An arginine on a strand of the target, an ester cyclase from Cytophagales, marked the binding site, offering a positive charge beside a glutamine, a histidine and a tyrosine. The binder was a 75-residue minibinder. Every structure described here was computed, and every judgment about binding was drawn from those models without any measurement.

Target sequence: MRTTHTSEQIVREFLLTVRSGKNPDKARDFMAGKVLAHQMNSENPQTVERTPQNYAAHVKEFVEMYGQFEFEITELIAQENKVYARWKQTGKHLTEIDGYSPTGLPLTEIASAVYRLENGKIVEYWIQIDRAGFDKQLQQANKN

Starting binder: SREELKQEILAVLKAILRAAIRAASGGVDSPAGYSTEEAQEKRPPLEKFFSKLSVDKLDALIAEAQAQIAFVESL

Predicted complex (target, then binder):
Amino acid sequence: MRTTHTSEQIVREFLLTVRSGKNPDKARDFMAGKVLAHQMNSENPQTVERTPQNYAAHVKEFVEMYGQFEFEITELIAQENKVYARWKQTGKHLTEIDGYSPTGLPLTEIASAVYRLENGKIVEYWIQIDRAGFDKQLQQANKN
Amino acid sequence: SREELKQEILAVLKAILRAAIRAASGGVDSPAGYSTEEAQEKRPPLEKFFSKLSVDKLDALIAEAQAQIAFVESL
């Protein structure tokens, strides 16, 4: 069934509603029942399968780890059924992460993804995350 | 005390839930839990065990853990 929204609008709303942590349980409104999530880590590229349910659970874990974080779309570019997005997430270090004890200090994630849509639903995405910058923030916070 | 026992039970349930979510994610869509091959091999045992489950079984485990947490919180 065709959607009444553009691919750009769908991805924007997905990010601002679901990925932002504001209403993760709405993931089913934007994601197909099975979604290929390509993790573009050059040292260990892998593809995992997402469902709306396991994606919602993932975002809820972020809320526990970082609190109610700020989420800003810093770029959104669409062509046909693919949408490039880049965002900045700023939350707090509230749980043990990668062996580092919680500090309550800010943690910022910068990430980008290309989403591919079919029939108004996300079916596949390729994501890259600034993991090195994130890890440096954890290291610096624990030096204090 | 009753409140202390409740909080201990919640901590266990939340640890199970976290392990299941991390097994489903495996450092996926997250800057946390990325790591060298060495660190991946040192993943907590429960998380490693859960990672052998199918997506459907992991989803069921997550949903059940969430339900049990809600029940205990209501006590």
């Amino acid at each position: 069934m065709r959607t009444t929204h553009t691919s750009e609008q769908i991805v924007r709303e997905f990010l601002l509603t679901v990925r932002s942590g504001k209403n993760p349980d709405k993931a089913r409104d934007f994601m197909a029942g099975k979604v290929l999530a390509h993790q573009m880590n050059s040292e260990n590229p892998q593809t995992v399968e997402r469902t709306p349910q396991n994606y919602a659970a993932h975002v809820k874990e972020f809320v526990e780890m970082y609190g109610q974080f700020e989420f800003e779309i810093t770029e959104l570019i669409a062509q046909e059924n693919k949408v490039y997005a880049r965002w900045k997430q700023t939350g707090k270090h509230l749980t043990e992460i990668d062996g580092y004890s919680p500090t309550g200090l800010p943690l910022t994630e910068i990430a980008s993804a290309v989403y591919r849509l079919e029939n108004g639903k996300i079916v596949e995405y390729w994501i890259q995350i600034d993991r090195a910058g994130f890890d440096k923030q954890l290291q610096q916070a624990n030096k204090n | 005390s009753r409140e202390e026992l409740k909080q201990e039970i919640l901590a266990v349930l939340k640890a199970i839930l976290r392990a299941a979510i991390r097994a489903a994610s495996g450092g996926v869509d997250s800057p946390a839990g990325y790591s060298t091959e060495e660190a991946q091999e040192k993943r907590p045992p429960l998380e490693k065990f859960f990672s052998k489950l199918s997506v459907d079984k992991l989803d069921a485990l997550i949903a059940e853990a969430q339900a049990q947490i809600a029940f205990v919180e209501s006590l």

At the start, a binder loop made most of the contacts. Its Asp29 formed a salt bridge with that arginine, Arg50, and hydrogen bonds with target Gln39, His58 and Tyr125. Binder Val28, Pro31 and Tyr34 added packing, while Ile21 on helix 1 and Asp56 and Asp59 on helix 4 extended the interface. Each mutant was made from the best design so far, and its edits were carried forward only where stated.

The predicted effect on binding of proline 31 to alanine with aspartate 59 to isoleucine, judged against the starting design, was a reduction. Binder Pro31 had rested against target Glu109, Ile129 and Phe134, and binder Asp59 had hydrogen-bonded to target Thr51. The mutant could not be placed reliably, and losing either the rigid ring or the polar group could have been responsible.

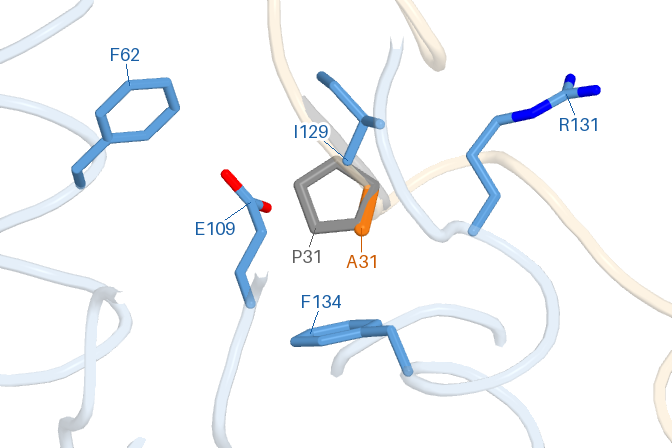
Proline 31 to alanine near target Glu109, Ile129 and Phe134, with the old side chain gray, the new one orange and target residues blue. The close-ups each come from a single predicted structure, whose polar contacts are dashed; the text counts only contacts that most of the models share.

In terms of predicted binding, aspartate 59 to histidine was a step backward from the starting design. The aspartate had lain against target Gln53 while bonding to Thr51, and with histidine no dependable arrangement emerged. Since this edit came alone, it suggested that a small carboxylate suited this spot on helix 4 better than a bulkier ring.

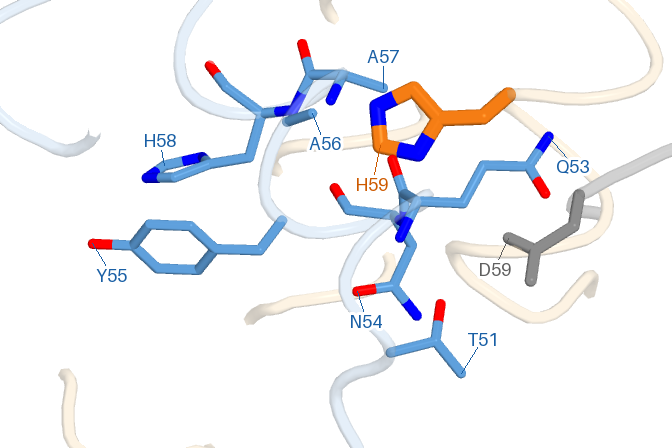
Aspartate 59 to histidine, laid onto the earlier pose, near target Thr51, Gln53 and Asn54.

Glycine 27 to asparagine with tyrosine 34 to glutamate was expected to weaken the complex. Binder Gly27 had only grazed target Gln39, whereas binder Tyr34 had leaned on target Arg131 and Asp135. The mutant's placement was uncertain. The loop may have needed glycine's flexibility, or the new glutamate may have been repelled by target Asp135.

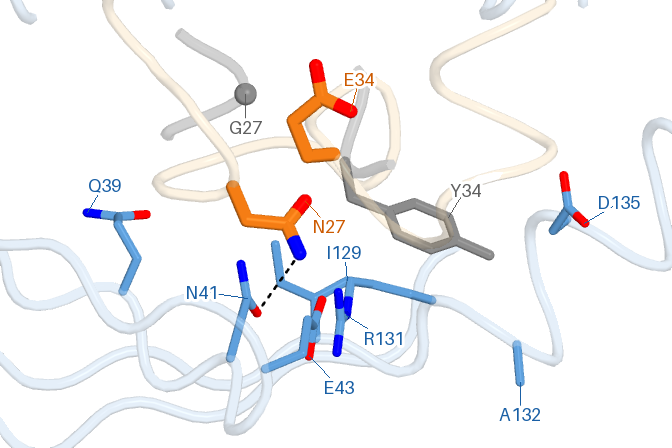
Glycine 27 to asparagine and tyrosine 34 to glutamate near target Gln39, Arg131 and Asp135.

Once the binder acquired isoleucine 21 to leucine and tyrosine 34 to leucine, the modelled complex was about as stable as before. Binder Leu21 gave up the packing against target Ala57 and merely brushed Glu61. Binder Leu34 still met target Arg131, though no longer Asp135, so an aromatic ring seemed dispensable there.

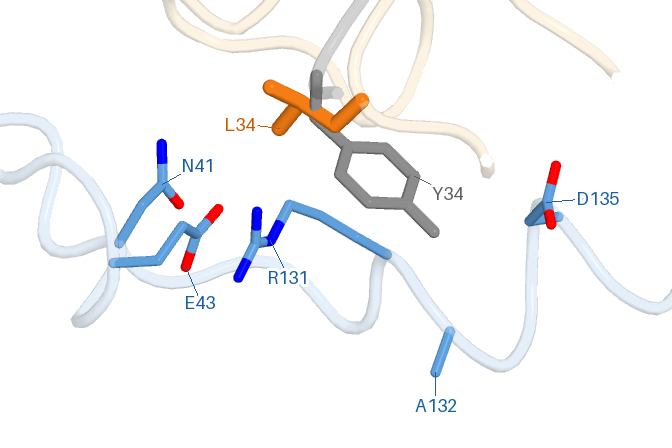
Tyrosine 34 to leucine near target Arg131 and Asp135.

The computed effect on binding of aspartate 29 to glutamate with aspartate 56 to asparagine was neutral. The longer acid kept the salt bridge to target Arg50 and the hydrogen bond to Tyr125, but lost those to Gln39 and His58. Uncharged binder Asn56 could not keep the salt bridge to target Lys34. New contacts, including a hydrogen bond from binder Asp59 to target Asn54, may have offset these losses.

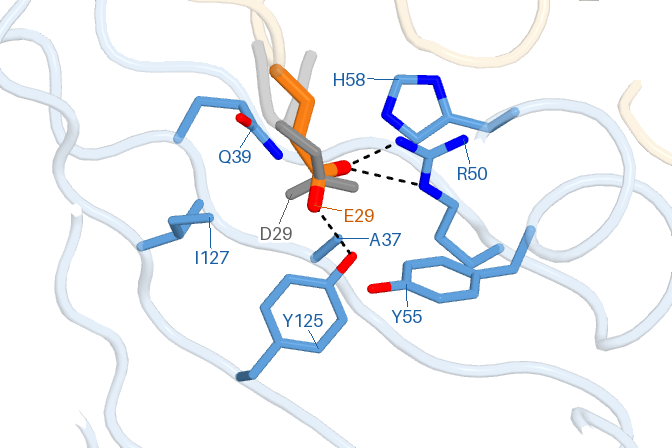
Aspartate 29 to glutamate near target Gln39, Arg50 and Tyr125.

For predicted binding, arginine 18 to tyrosine with proline 31 to methionine was a step down from the starting design. Binder Arg18 had scarcely reached target Glu64, while binder Pro31 had fitted against target Ile129 and Phe134. The mutant found no clear seat. A preference for compact proline would fit both replacements at position 31, but neither was tested alone.

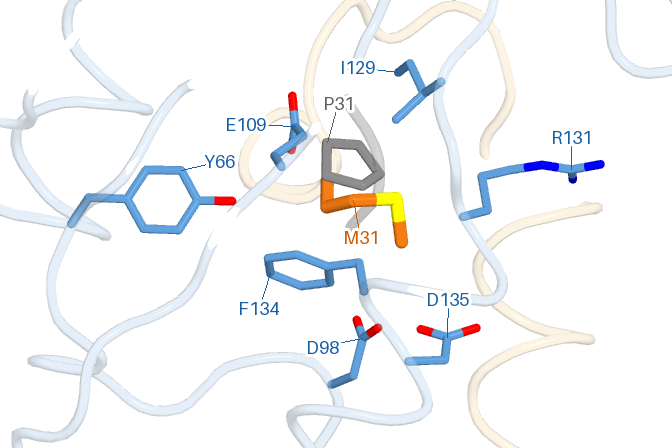
Proline 31 to methionine near target Glu109, Ile129 and Phe134.

Isoleucine 21 to valine with serine 54 to proline was expected to leave the strength of the complex essentially unchanged. The smaller valine lay against target Glu61 instead of Ala57, apparently an even trade. Binder position 54, in a loop, had no lasting contact with the target as either residue.

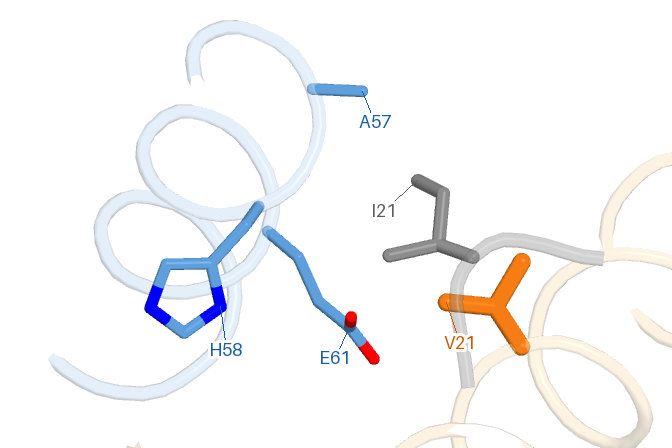
Isoleucine 21 to valine near target Ala57, His58 and Glu61.

With alanine 32 to methionine and glycine 33 to serine in the binder, the complex was predicted to be about as stable as before. Binder Ala32 had skimmed a largely hydrophobic target patch including Met65, Tyr66, Ile97 and Phe134, and methionine settled against only Met65. Binder Ser33 kept the backbone hydrogen bond to target Asp98 and added another, but binder Pro31 lost target Ile129, perhaps cancelling the gains.

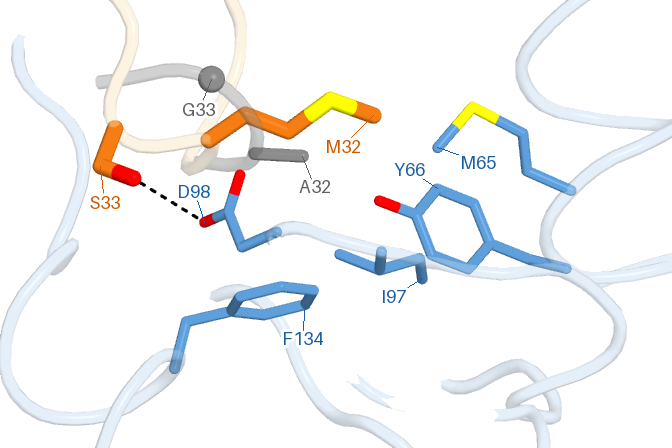
Alanine 32 to methionine and glycine 33 to serine near target Met65, Ile97 and Asp98.

The effect of arginine 18 to glutamate with valine 28 to serine, judged against the starting design, was a reduction in predicted binding. Binder Val28 had nestled against target Gln39 and Val48, and serine offered less nonpolar surface. The charge reversal might also have put an acid near target Glu64. With no trustworthy model of the complex, either explanation remained possible.

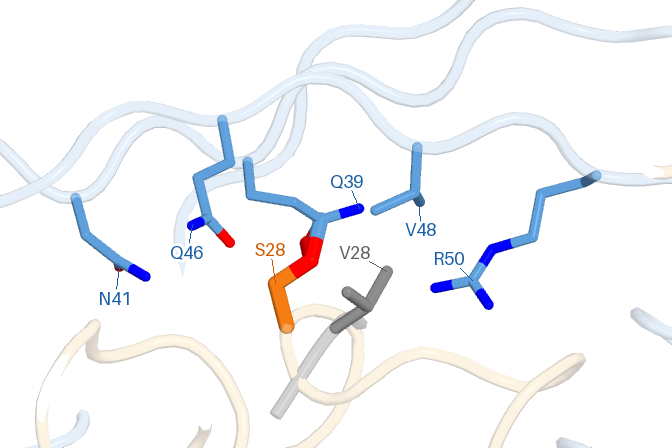
Valine 28 to serine near target Gln39, Val48 and Arg50.

In terms of modelled binding, isoleucine 21 to leucine with alanine 63 to glycine was neither a gain nor a loss. Leucine again only brushed target Glu61, and glycine gave up a faint contact with target Gln53. Elsewhere, binder Lys42 came against target Gly99. Neither edited side chain seemed to bear much load in this arrangement.

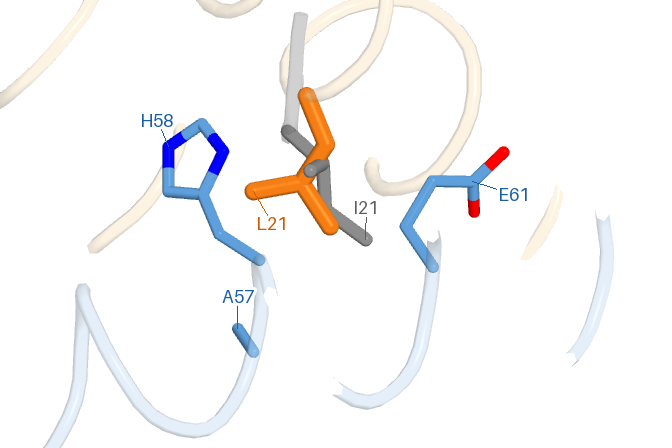
Isoleucine 21 to leucine near target Ala57, His58 and Glu61.

Glycine 26 to asparagine was expected to strengthen the complex, and it was carried forward. The glycine had lightly touched target Gln46, and the asparagine touched target Asp98 just as lightly. However, the binder shifted: its Tyr34 backbone hydrogen-bonded to target Asp98, its Glu38 bonded to target Tyr100 and its Thr36 met target Asp135, while its Val28 left target Gln39. The benefit was probably indirect, perhaps because a less flexible residue reshaped the loop.

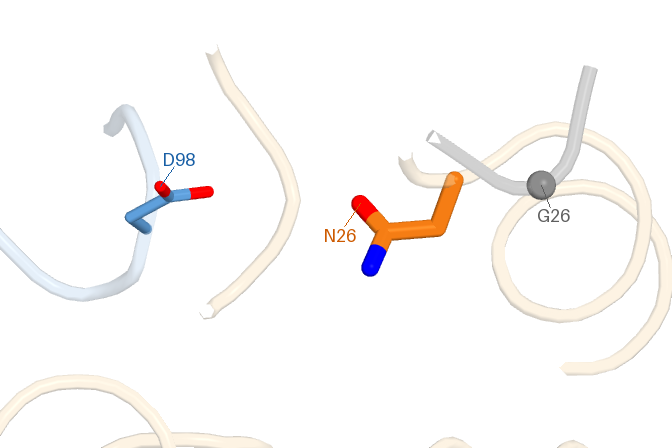
Glycine 26 to asparagine near target Asp98.

When the binder also acquired alanine 32 to phenylalanine and serine 35 to glycine, the predicted complex became more stable, and both edits were kept. Where alanine had hardly reached, the ring packed among target Phe62, Met65, Tyr66, Ile97 and Phe134. Binder position 35 stayed marginal, and binder Arg18 gained salt bridges to target Glu61 and Glu64. A broad ring plausibly covered this patch better than methionine had, although the glycine's share was not separated.

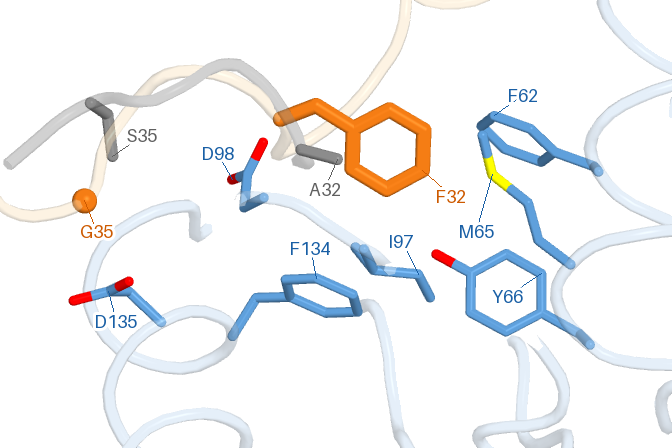
Alanine 32 to phenylalanine and serine 35 to glycine near target Phe62, Met65, Tyr66, Ile97 and Phe134.

The predicted effect on binding of glutamate 37 to arginine with phenylalanine 71 to tyrosine, judged against the best design so far, was a large reduction. Neither binder Glu37 on helix 2 nor Phe71 on helix 4 had held a steady contact with the target, and the mutant could not be positioned with confidence. The contacts did not explain this result.

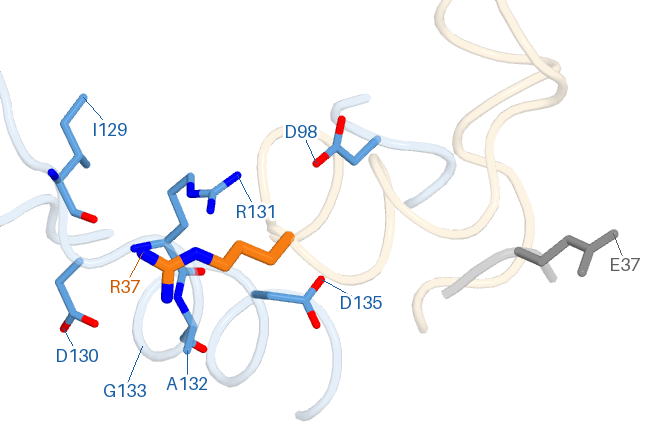
Glutamate 37 to arginine, laid onto the earlier pose, with target Asp130, Arg131 and Asp135.

In terms of computed binding, aspartate 29 to phenylalanine with tyrosine 34 to tryptophan was a long step backward. Binder Phe29 lost the whole polar network with target Gln39, Arg50, His58 and Tyr125, and only grazed Met65. Binder Trp34 retained target Arg131 but not Ala132 or Asp135. The binder moved, and its Arg18 salt bridges disappeared. Loss of the acid seemed the likelier cause, though the tryptophan could have contributed.

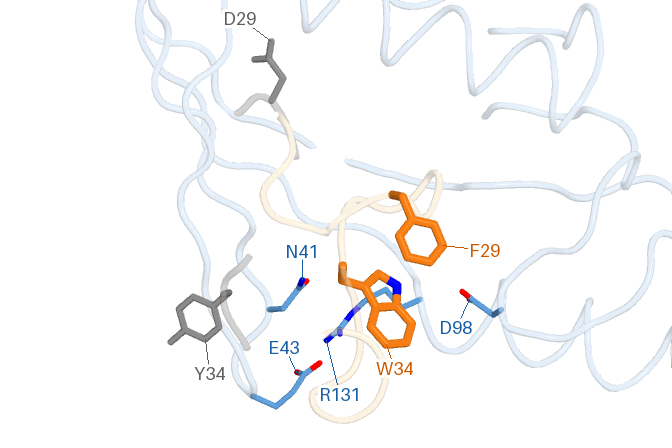
Aspartate 29 to phenylalanine and tyrosine 34 to tryptophan, with the old binder laid onto the new pose, near target Asp98 and Arg131.

Glutamate 37 to arginine, on its own, was expected to weaken the complex greatly. Again no reliable placement emerged, so this charge reversal was enough without the edit at binder position 71. No direct contact accounted for it, although altered long-range electrostatics or a disturbance within the binder was conceivable.

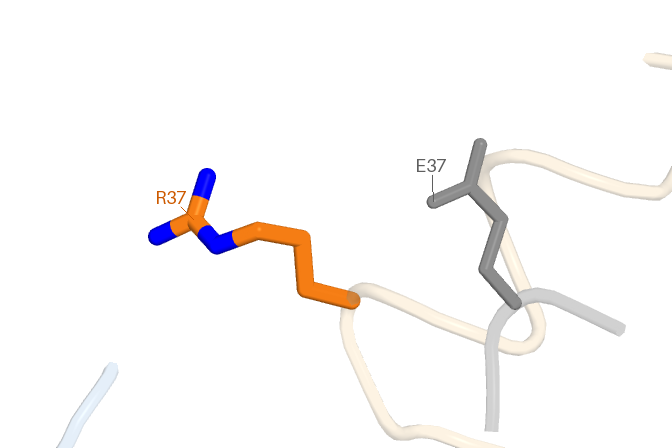
Glutamate 37 to arginine, laid onto the earlier pose, with no target residue close enough to draw.

After the binder acquired isoleucine 21 to valine and phenylalanine 71 to tyrosine, the modelled complex was far more stable, and both edits were carried forward. Binder Val21 sat against target Ala57 and His58, where isoleucine had met Ala57 and Glu61, while binder Tyr71 made no steady contact. The binder shifted, losing its Arg18 salt bridges, but its Ala24 reached target Asn54, its Ser25 hydrogen-bonded to target Arg50 and its Val28 met target Ala37. The shorter side chain may have let helix 1 settle differently. Yet valine had appeared in a neutral mutant before the loop changed, so neither edit could be credited alone.

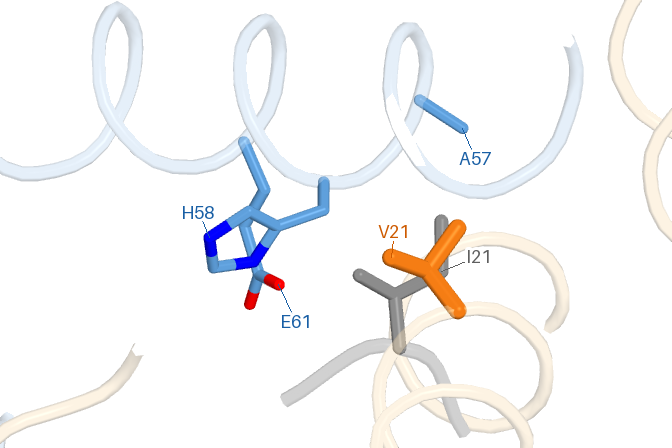
Isoleucine 21 to valine beside target Ala57, His58 and Glu61.

The effect of aspartate 29 to tyrosine, judged against the best design so far, was a steep fall in predicted binding. The tyrosine lost the bonds to target Gln39, Arg50 and Tyr125, and made only glancing contact with His58, Glu61, Phe62 and Met65. Neighboring binder Val28 also lost its hold on target Ala37, Val48 and Arg50. This lone edit implied that a large neutral ring could not stand in for the carboxylate.

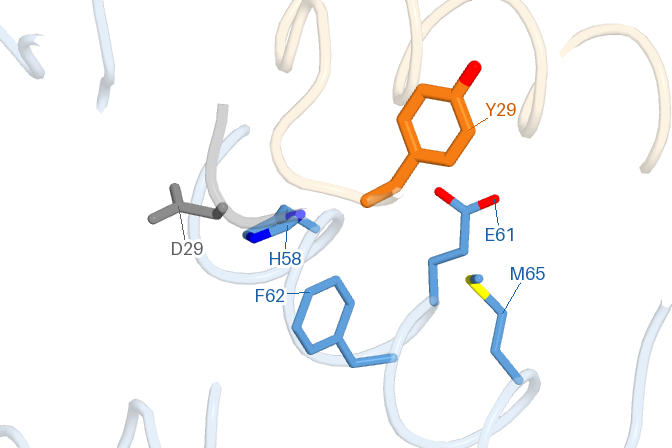
Aspartate 29 to tyrosine, with the old binder laid onto the new pose, near target His58, Glu61, Phe62 and Met65.

For predicted binding, glutamine 40 to aspartate with aspartate 56 to tyrosine was a major setback from the best design so far. Binder Gln40 had hardly met target Asn44, whereas binder Asp56 had paired with target Lys34. The mutant's position was unresolved. Asparagine had earlier given up that salt bridge without evident cost, so tyrosine's bulk or the new charge on helix 2 may have mattered more.

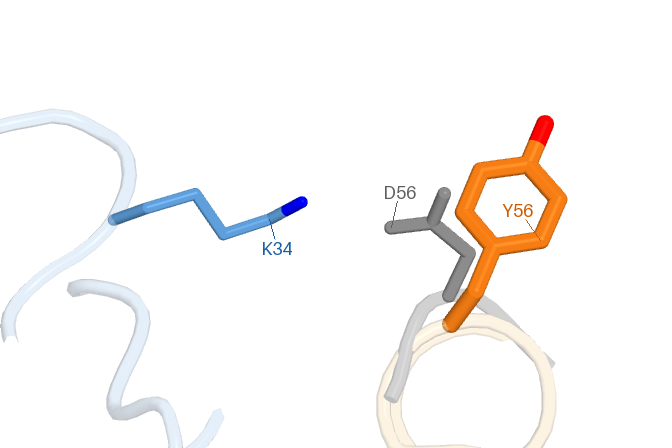
Aspartate 56 to tyrosine, laid onto the earlier pose, near target Lys34.

Serine 25 to aspartate with aspartate 29 to glutamate was expected to weaken the complex severely. Binder Asp25 formed a salt bridge with target Arg50 in place of serine's hydrogen bond. Binder Glu29 kept target Tyr125 but lost Arg50 and Gln39. Glutamate had been tolerated earlier, when it still held the arginine, so the two acids may have competed for one partner, or the shifted binder may have had less room for the longer chain.

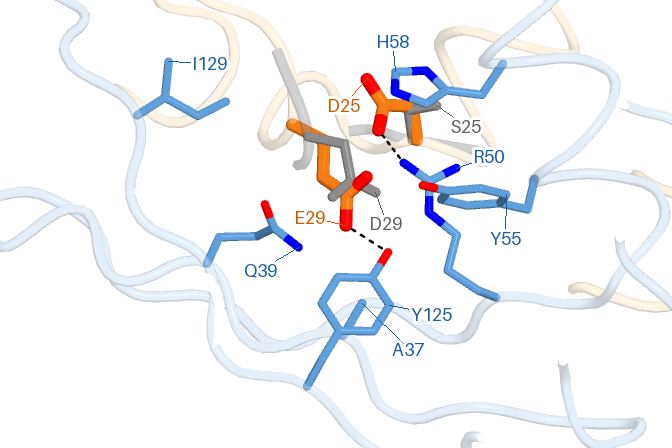
Serine 25 to aspartate and aspartate 29 to glutamate near target Gln39, Arg50 and Tyr125.

The best design overall combined isoleucine 21 to valine, glycine 26 to asparagine, alanine 32 to phenylalanine, serine 35 to glycine and phenylalanine 71 to tyrosine. It was predicted to bind far better than the starting design, with a confidently modelled interface.

Final binder: SREELKQEILAVLKAILRAAVRAASNGVDSPFGYGTEEAQEKRPPLEKFFSKLSVDKLDALIAEAQAQIAYVESL

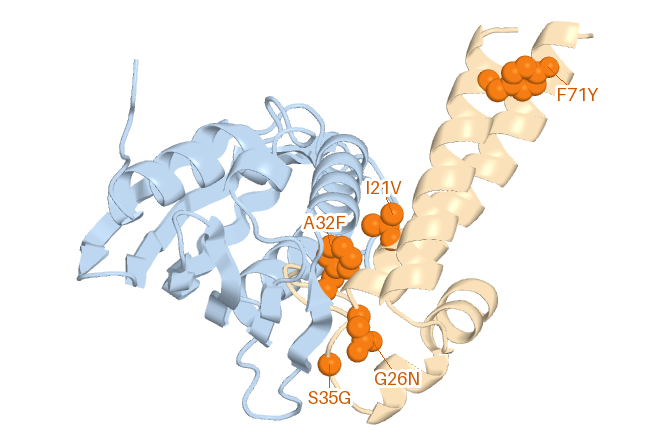
The whole final complex, with the target pale blue, the binder pale orange and side chains that differ from the start as orange spheres.

The predictions favored a binder whose loop served both a polar site and a hydrophobic patch. At the first, they favored aspartate at binder position 29, paired with target Arg50 and hydrogen-bonded to Gln39 and Tyr125, with a nonpolar valine at binder position 28 against the target's strands. At the second, they favored phenylalanine at binder position 32 among target Phe62, Met65, Ile97 and Phe134, flanked by binder Pro31 and by a small residue at position 33 whose backbone bonded to target Asp98.

Around the loop, the favored design had small side chains on helix 1, with Val21 against target Ala57 and His58 and Ser25 bonded to target Arg50. On helix 4, its Asp59 bonded to target Thr51 and Asn54, and its Asp56 paired with target Lys34. Binder Asn26 and Glu37 were preferred despite having little or no direct contact.

The clearest things to avoid in the binder, according to the predictions, were an aromatic ring at position 29, arginine at 37 and histidine at 59. Replacing its Pro31, making position 28 polar, putting an acid at 25 or 34, or placing tyrosine at 56 also looked unfavorable, though each was tested only alongside another edit.